# Variants of an antibody Fv modelled against an antibiotic biosynthesis monooxygenase

The target is an antibiotic biosynthesis monooxygenase from Pseudoxanthomonas: MYPDTPPTSVSYRYGLATFIKVQEGARDAFIDVLGEVATVACQTPGCLDYIISLVPGEPHGVFVTEFWRSIDDQRGALHRPEIVALIERCSPLIDRVEQRALEPVA

The starting Fv, with its heavy and light chains each numbered sequentially, is: VH: EVQLVQSGAEVKKPGSSVKVSCKASGGSFRSDSISWVRQAPGQGLEWMGVIAPEKGTTNYAQKFQGRVTITADESTSTAYMELSSLRSEDTAVYYCARGPNSEKYRYVLLYWGQGTLVTVSS VL: NFMLTQPHSVSESPGKTVTISCTRSSGKFNKKYLQWYQQRPGSAPTTVIYDANKRPSGVPDRFSGSIDSSSNSASLTISGLKTEDEADYYCQSLQPLIQVRVFGGGTKLTVL

Predicted structure:
């Protein structure tokens, strides 16, 4: 591709959108722990973005968008001991999780 | 009626690969998930991974990452599990199990195939 | 990842009550992600408890489940024990953020 493409222009190859419904009263605690996940995850070279958002109209909802250089990088990061420990702290706070894989095009 | 029918028993040599099929009938194949679980002789159940076709996701247990590939063919409602670099300790009965997209049973491995014996011997 | 620990075997007489424990090595149980499976010899597993304490249709009400959150321990209880209850029993939990499941090592129930 041409010069306006970054030298590390391995395009996003894998995206994941996750909606989490937390248990009543748990959202602040969940976001605190998930914020640590985001920080540690994006210390991994293959992590390009990991963004935690609130969903207007969903008082128990949290939405995560993550983008990785590859699905293998994402899988590898999720098995790191630091990440495993943090997501174990999240588990008791979760009511349900819905995910959708994304293929980034821009 | 929901059914999962698996391919037949296989005998494999060490270092080869095996691909087990799991044909689903009934329900909605696309919206459900298919997990793979194995059981070595005299041993317990060991979860290997899952595919969720509608979500576009595939997840593996760490132990099998790099050796297992789970795929689905929506046109035939068939899931596949391929395990590479086989060793004698991979001798086991391999099950597929269906997790329905259901409010009531959302996280339950509710329907199971009959199992496929894979024997790895030299 | 976490491990689920179960006793290797338990035994009890017909008509009595048995309890099978399941202890999680790290993190707390979430009842929404705790299932119990029964496996009779030569057969695929079947679900006897889901969401920690609920029974699928067709499972007798003598099967029950609970979580003790203070000890982070789950239990499957079978009252009025029958010889047909002789089977292997597995607890299973899910890590919802990564969609990974873990089975306990299994408990062989013998009905004497």
């Amino acid at each position: 591709m041409y010069p306006d493409t970054p030298p590390t222009s391995v395009s996003y190859r894998y995206g994941l959108a996750t909606f989490i419904k937390v248990q009543e009263g748990a959202r602040d605690a969940f976001i605190d722990v998930l914020g640590e996940v985001a920080t540690v995850a994006c210390q991994t070279p293959g992590c390009l973005d990991y963004i935690i958002s609130l969903v207007p109209g969903e008082p128990h909802g949290v939405f995560v968008t993550e983008f990785w250089r590859s699905i293998d990088d994402q899988r590898g990061a999720l098995h790191r001991p630091e990440i495993v420990a943090l997501i174990e702290r999240c588990s008791p706070l979760i009511d349900r999780v819905e995910q959708r894989a994304l293929e980034p095009v821009a | 009626e929901v059914q999962l029918v698996q391919s037949g028993a296989e005998v494999k040599k060490p270092g080869s690969s095996v691909k087990v099929s799991c044909k689903a009938s009934g329900g909605s194949f696309r919206s459900d998930s298919i997990s793979w679980v194995r059981q070595a002789p005299g041993q317990g159940l060991e979860w290997m991974g899952v595919i969720a076709p509608e979500k576009g996701t595939t997840n593996y247990a760490q132990k099998f990452q790099g050796r297992v590939t789970i795929t689905a063919d929506e046109s035939t409602s068939t899931a596949y599990m391929e395990l590479s670099s086989l060793r004698s300790e991979d001798t086991a009965v391999y099950y597929c199990a269906r997790g329905p997209n259901s409010e009531k049973y959302r996280y339950v491995l509710l329907y199971w195939g009959q199992g496929t014996l894979v024997t790895v011997s030299s | 990842n976490f491990m689920l620990t179960q006793p290797h075997s338990v035994s009890e007489s017909p008509g009595k009550t048995v309890t099978i424990s399941c202890t999680r090595s790290s993190g707390k149980f979430n009842k929404k992600y705790l299932q119990w499976y029964q496996q009779r010899p030569g057969s695929a597993p079947t679900t006897v408890i889901y969401d920690a304490n609920k029974r699928p249709s067709g499972v007798p009400d003598r099967f029950s489940g609970s979580i003790d959150s203070s000890s982070n321990s789950a239990s499957l209880t079978i009252s009025g024990l029958k010889t047909e209850d002789e089977a292997d029993y597995y607890c299973q939990s899910l890590q919802p953020l990564i969609q990974v499941r873990v089975f306990g090592g299994g408990t062989k129930l013998t009905v004497l």

All structures described here, and all gains and losses in binding, are computational estimates rather than measurements.

1. Heavy G56V in CDR-H2 is combined with light L97K in CDR-L3. Heavy Gly56 only grazes target Ala101, whereas light Leu97 sits among target Ile20, Ile87, Cys90 and Ile94 and makes a backbone hydrogen bond to Gln99. The pair is predicted to be strongly deleterious relative to the starting design. The variant cannot be placed reliably on the target. Burying a charge among nonpolar residues is a plausible cause, although the valine may contribute.

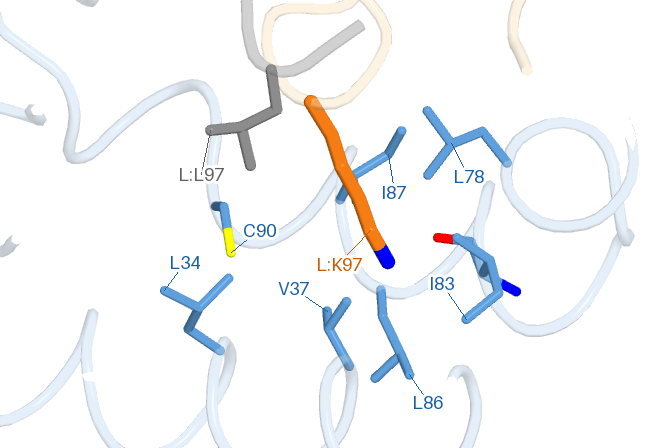
Light L97K, superimposed on the earlier design's pose, with the old side chain gray, the new one orange and target residues, including Leu34, Ile87 and Cys90, blue. Dashes in these pictures mark polar contacts in a single prediction; only those that persist from model to model count as bonds in the text.

2. Light N30L and Q95M replace two amides. Asn30, in CDR-L1, hydrogen-bonds to the target backbone at Ser91 and Ile94, while Gln95, in CDR-L3, rests on target Ile87 and bonds to Glu88 and Ser91. The variant comes out behind in the prediction. The leucine lies against target Pro92 and the methionine against Val84, Ile87 and Glu88. This packing apparently fails to repay the lost hydrogen bonds, though the two changes cannot be judged separately.

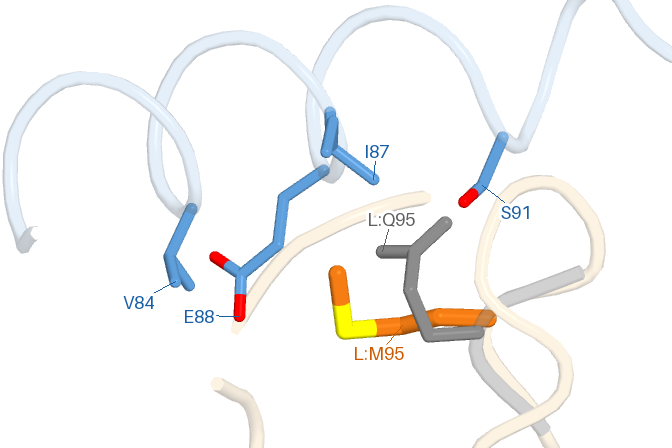
Light Q95M with target Val84, Ile87, Glu88 and Ser91.

3. Heavy T57W enlarges a CDR-H2 residue in marginal contact with target Leu16 and Ala101. A weaker binder is expected. The tryptophan hydrogen-bonds to the backbone of target Gln99, and other contacts appear, but heavy Tyr60 and Gln65 both leave target Arg75. Making room for the ring may shift the heavy chain.

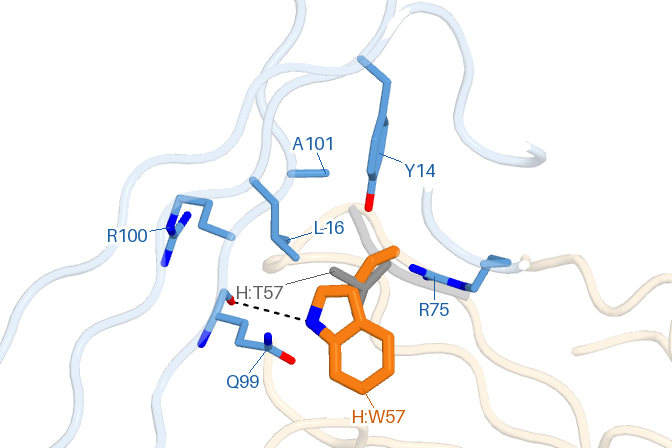
Heavy T57W among target residues including Leu16, Arg75, Gln99 and Ala101.

4. Light P96V changes the CDR-L3 proline that lies against target Ile94. By the model, this variant is far less likely to bind. No dependable pose emerges, so new contacts cannot be assigned. Proline restricts the backbone, and it may hold this loop in a shape that valine does not maintain.

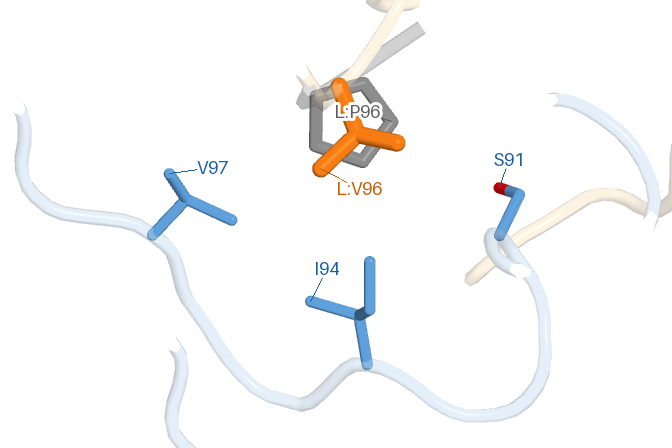
Light P96V beside target Ser91, Ile94 and Val97.

5. Heavy E54Y replaces a CDR-H2 glutamate that just reaches target Arg100. The change is predicted to be harmful. The tyrosine nevertheless packs against that arginine and hydrogen-bonds to it, so the contacts do not explain the result. Losing a negative charge near a positive one is a possible cost.

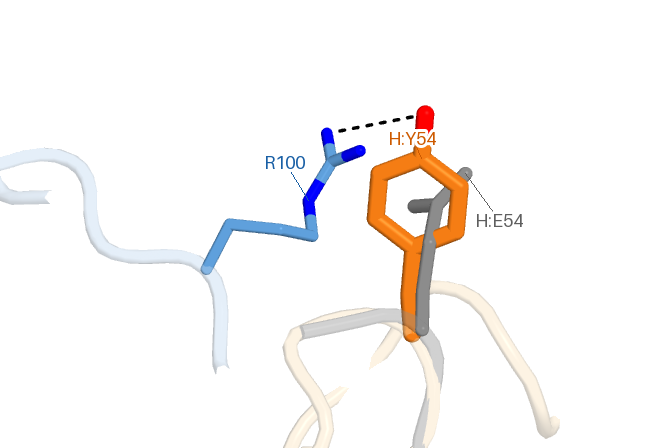
Heavy E54Y next to target Arg100.

6. Light Q95D puts a shorter, acidic residue in place of the glutamine that contacts target Ile87, Glu88 and Ser91. The prediction puts it far behind. Aspartate makes neither of glutamine's hydrogen bonds, and light Arg24 loses its salt bridge to target Glu88. The side chain is probably too short to bond here, yet still brings its charge near the target's glutamate.

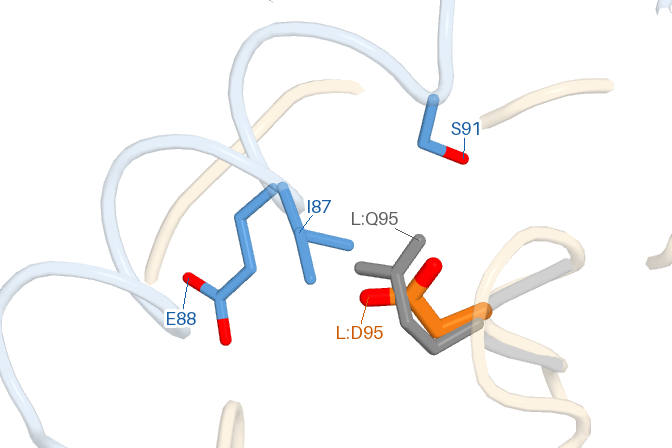
Light Q95D with target Ile87, Glu88 and Ser91.

7. Light Q95K exchanges the same glutamine, with its bonds to target Glu88 and Ser91, for a long basic residue. This is predicted to be deleterious. Lysine only brushes Glu88, forming no salt bridge, and the bond to Ser91 disappears. An opposite charge alone seems a poor substitute for well-placed hydrogen bonds.

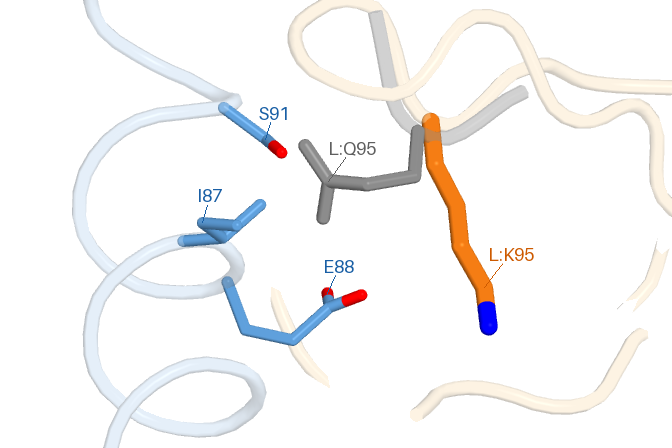
Light Q95K with target Ile87, Glu88 and Ser91.

8. Heavy T58D alters a CDR-H2 threonine whose backbone hydrogen-bonds to target Arg75. The change is predicted to be beneficial and is carried forward in the best design so far. Aspartate keeps the backbone bond and adds a salt bridge to the same arginine. The gain likely comes from pairing charges where the backbone already holds the partners together.

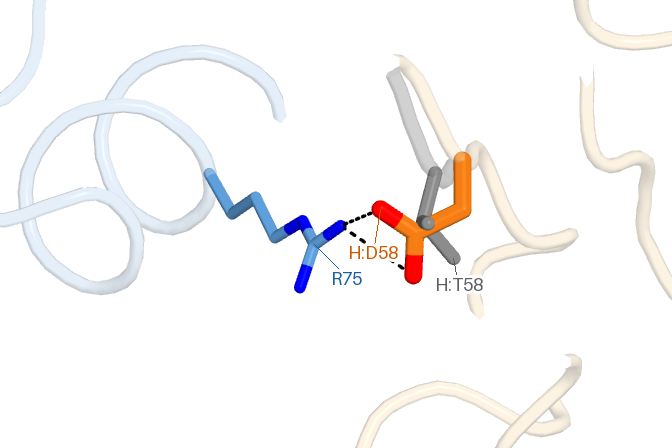
Heavy T58D beside target Arg75.

9. Heavy E54Q and K55G remove adjacent charges from CDR-H2. In the best design so far, Glu54 makes a backbone hydrogen bond to target Arg100, while Lys55 pairs with target Glu98, lies along Gln99 and bonds backbone to backbone with Ala101. The variant is expected to be a much weaker binder. Of these interactions, only the Ala101 bond survives. Lost contacts and the flexibility of glycine could both matter, but neither change is tested alone.

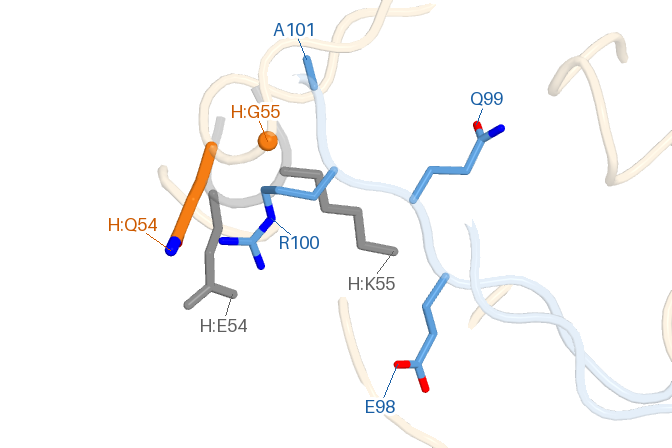
Heavy E54Q and K55G with target Glu98, Gln99, Arg100 and Ala101.

10. Light Y33V shrinks a CDR-L1 tyrosine that leans on target Ile94 and hydrogen-bonds to the backbone of Asp95. The model finds binding less likely than for the best design so far. Valine keeps no stable contact with the target, presumably because it cannot span the distance covered by the ring.

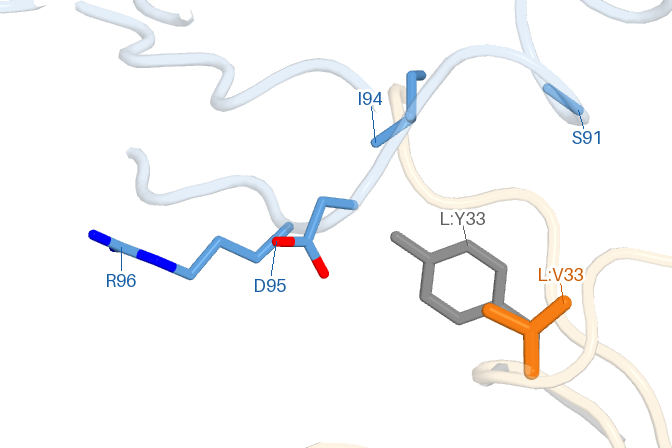
Light Y33V with target Ser91, Ile94, Asp95 and Arg96.

11. Heavy G99T in CDR-H3 accompanies light Q95E. The glycine has no persistent target contact, while the glutamine now rests on target Ile87 and bonds to its backbone and to Glu88. The pair comes out ahead in the prediction, and both changes join the best design so far. Light Glu95 hydrogen-bonds to target Ser91, and light Phe2 and Ser26 gain bonds to target Glu88, although salt bridges to target Glu88 and Glu98 are lost. Glutamate may have the reach that aspartate lacks. Heavy Thr99 stays off the target but could influence its own loop, so the credit cannot be assigned.

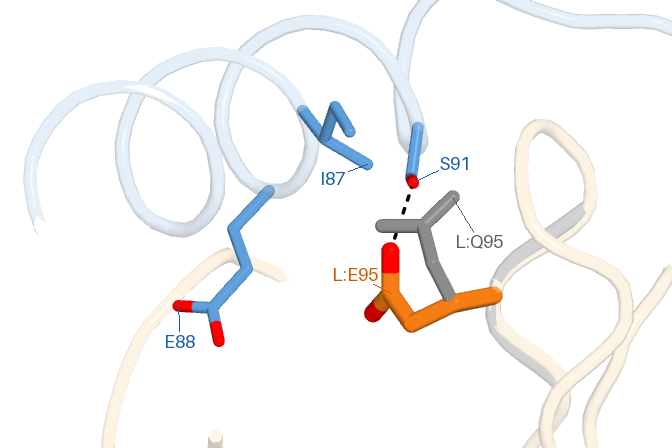
Light Q95E with target Ile87, Glu88 and Ser91.

12. Heavy Y107R and light L97R put arginine into each CDR3. The tyrosine skims target Asp95, Arg96 and Val97, and the leucine nestles against target Ile20, Cys90 and Ile94. Together they are predicted to be very harmful. Light Arg97 finds a hydrogen bond to target Tyr50 and a salt bridge to Glu66, but these may not offset burying its charge and giving up leucine's packing. Heavy Arg107, which scarcely reaches target Asp95, may share the responsibility.

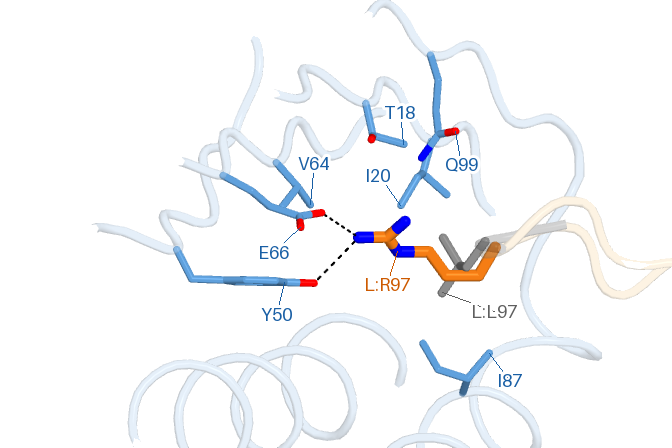
Light L97R among target residues including Ile20, Tyr50, Glu66 and Ile87.

13. Heavy T99N and light E95N replace the threonine that lies off the target and the glutamate bonded to target Ser91. The resulting design is expected to bind more weakly. Heavy Asn99 also lacks a lasting contact, and light Asn95 loses the Ser91 bond. As with aspartate, a short side chain at light position 95 seems unable to reach, though an effect of the heavy change cannot be excluded.

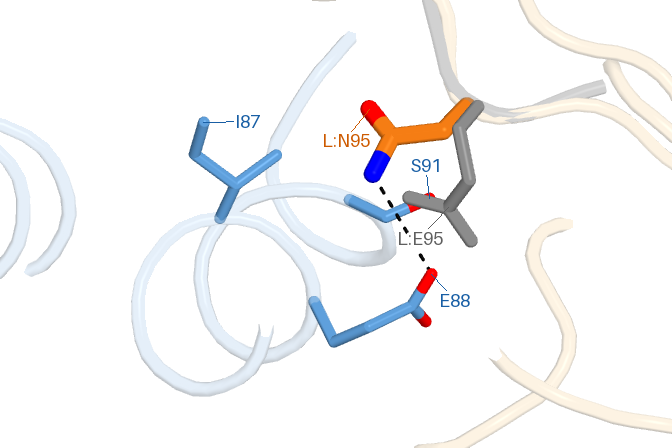
Light E95N with target Ile87, Glu88 and Ser91.

14. Light S26K lengthens a CDR-L1 residue that hydrogen-bonds to target Glu88. The prediction places it behind the best design so far. Lysine lies against the glutamate without forming a salt bridge, suggesting that a directed bond has been traded for a looser contact.

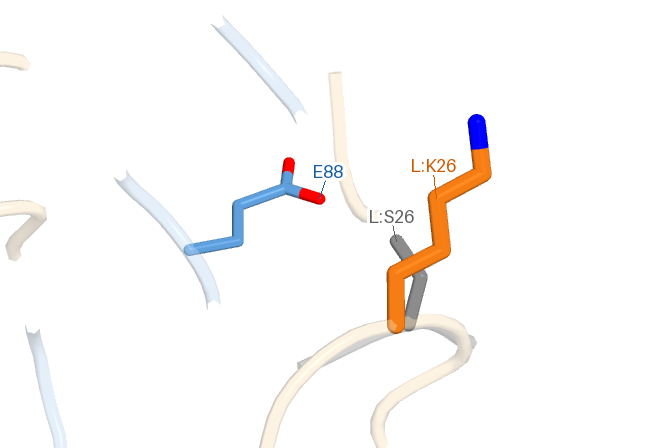
Light S26K next to target Glu88.

15. Light Y33F removes the hydroxyl from the tyrosine that contacts target Ile94 and bonds to the Asp95 backbone. The change is predicted to be helpful, giving a new best design so far. Phenylalanine loses the bond but keeps the packing, while heavy Tyr107 settles against target Arg96 and bonds to the Val97 backbone. Taken with the valine result, this suggests that the ring is the useful part. Removing the hydroxyl may let the neighbouring surfaces fit more closely.

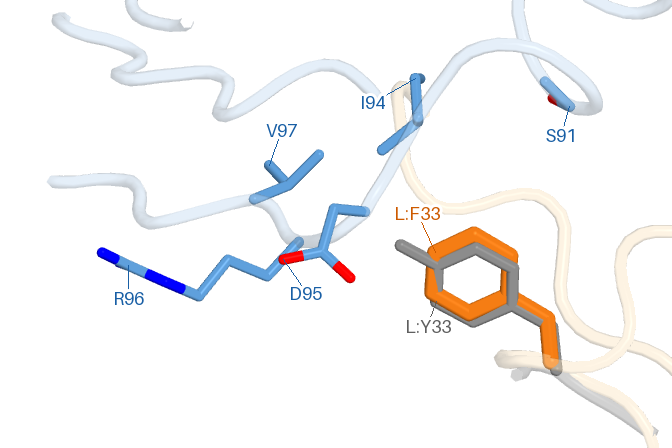
Light Y33F with target residues including Ile94, Asp95, Arg96 and Val97.

16. Light L97W introduces a larger nonpolar residue where leucine meets target Ile20, Ile87, Cys90 and Ile94. By the model, the variant is less likely to bind. Tryptophan reaches target Leu34 and gains a backbone bond to Gln99, but loses Ile94, and light Glu95 now lies close to the like-charged target Glu88. The pocket appears to admit the ring only by displacing the loop.

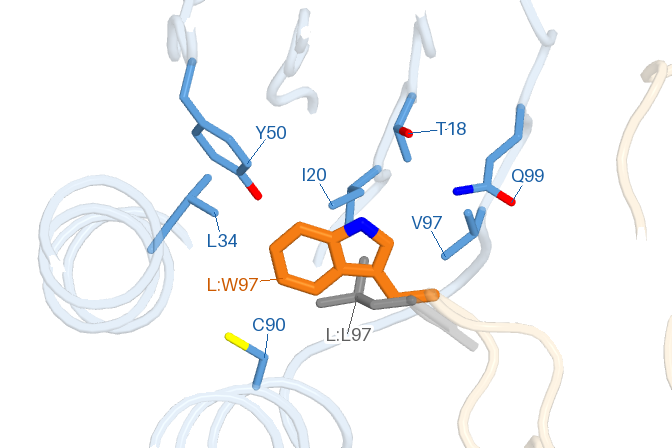
Light L97W among target residues including Ile20, Leu34, Cys90 and Gln99.

17. Light G27H and F33M both lie in CDR-L1, where the glycine grazes target Glu88 and the phenylalanine rests on target Ile94. The combination is predicted to be deleterious. Histidine packs against target Glu88 and Arg89, but methionine makes only faint contact with Ile94 and Asp95. Loss of the aromatic ring would fit the other results at this position, although replacing the glycine could also strain the loop.

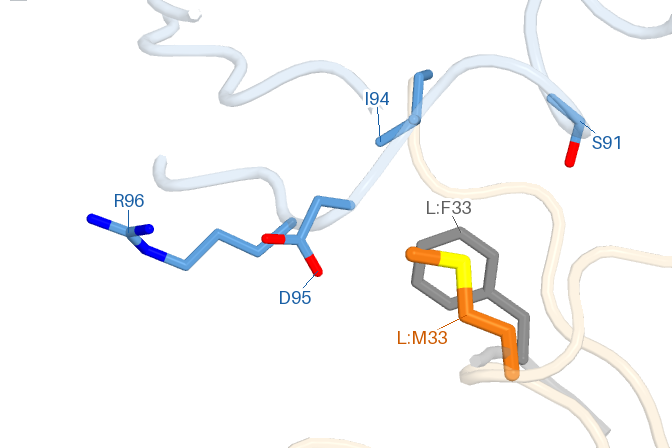
Light F33M with target Ser91, Ile94, Asp95 and Arg96.

The best design overall is that of trial 15, which carries heavy T58D and G99T with light Y33F and Q95E. It comes out far ahead of the starting design in the prediction, and its interface is modelled with confidence. Its sequence is: VH: EVQLVQSGAEVKKPGSSVKVSCKASGGSFRSDSISWVRQAPGQGLEWMGVIAPEKGTDNYAQKFQGRVTITADESTSTAYMELSSLRSEDTAVYYCARTPNSEKYRYVLLYWGQGTLVTVSS VL: NFMLTQPHSVSESPGKTVTISCTRSSGKFNKKFLQWYQQRPGSAPTTVIYDANKRPSGVPDRFSGSIDSSSNSASLTISGLKTEDEADYYCQSLEPLIQVRVFGGGTKLTVL

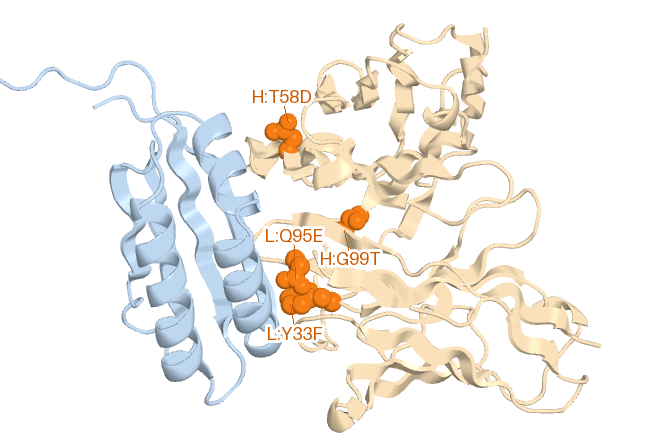
The whole final complex, with the target pale blue, the binder pale orange and the side chains that differ from the start as orange spheres.

Against this target, the predictions favor an interface centred on CDR-L3. Light Leu97 supplies a medium-sized nonpolar side chain for the pocket formed by target Ile20, Ile87, Cys90 and Ile94, flanked by a rigid light Pro96 and by light Ile98 against target Leu78. Light position 95 does best with glutamate or glutamine, polar residues long enough to bond to target Ser91. In CDR-L1, the preferred designs have an aromatic ring at position 33, with phenylalanine ahead of tyrosine, and small hydrogen-bonding residues at 26 and 30.

On the heavy chain, the predictions favor aspartate at 58 to pair with target Arg75, and retention of Glu54 and Lys55 along the target strand from Gln99 to Ala101. Heavy Thr99 is supported only in combination with light Glu95. The model disfavors designs with positive charge or extra bulk at light 97, short side chains at light 33 or 95, valine for light Pro96, tryptophan at heavy 57, or lysine in place of a hydrogen-bonding partner of target Glu88. Several variants add contacts and still fall behind, so a new contact appears most useful when it preserves the fit around it.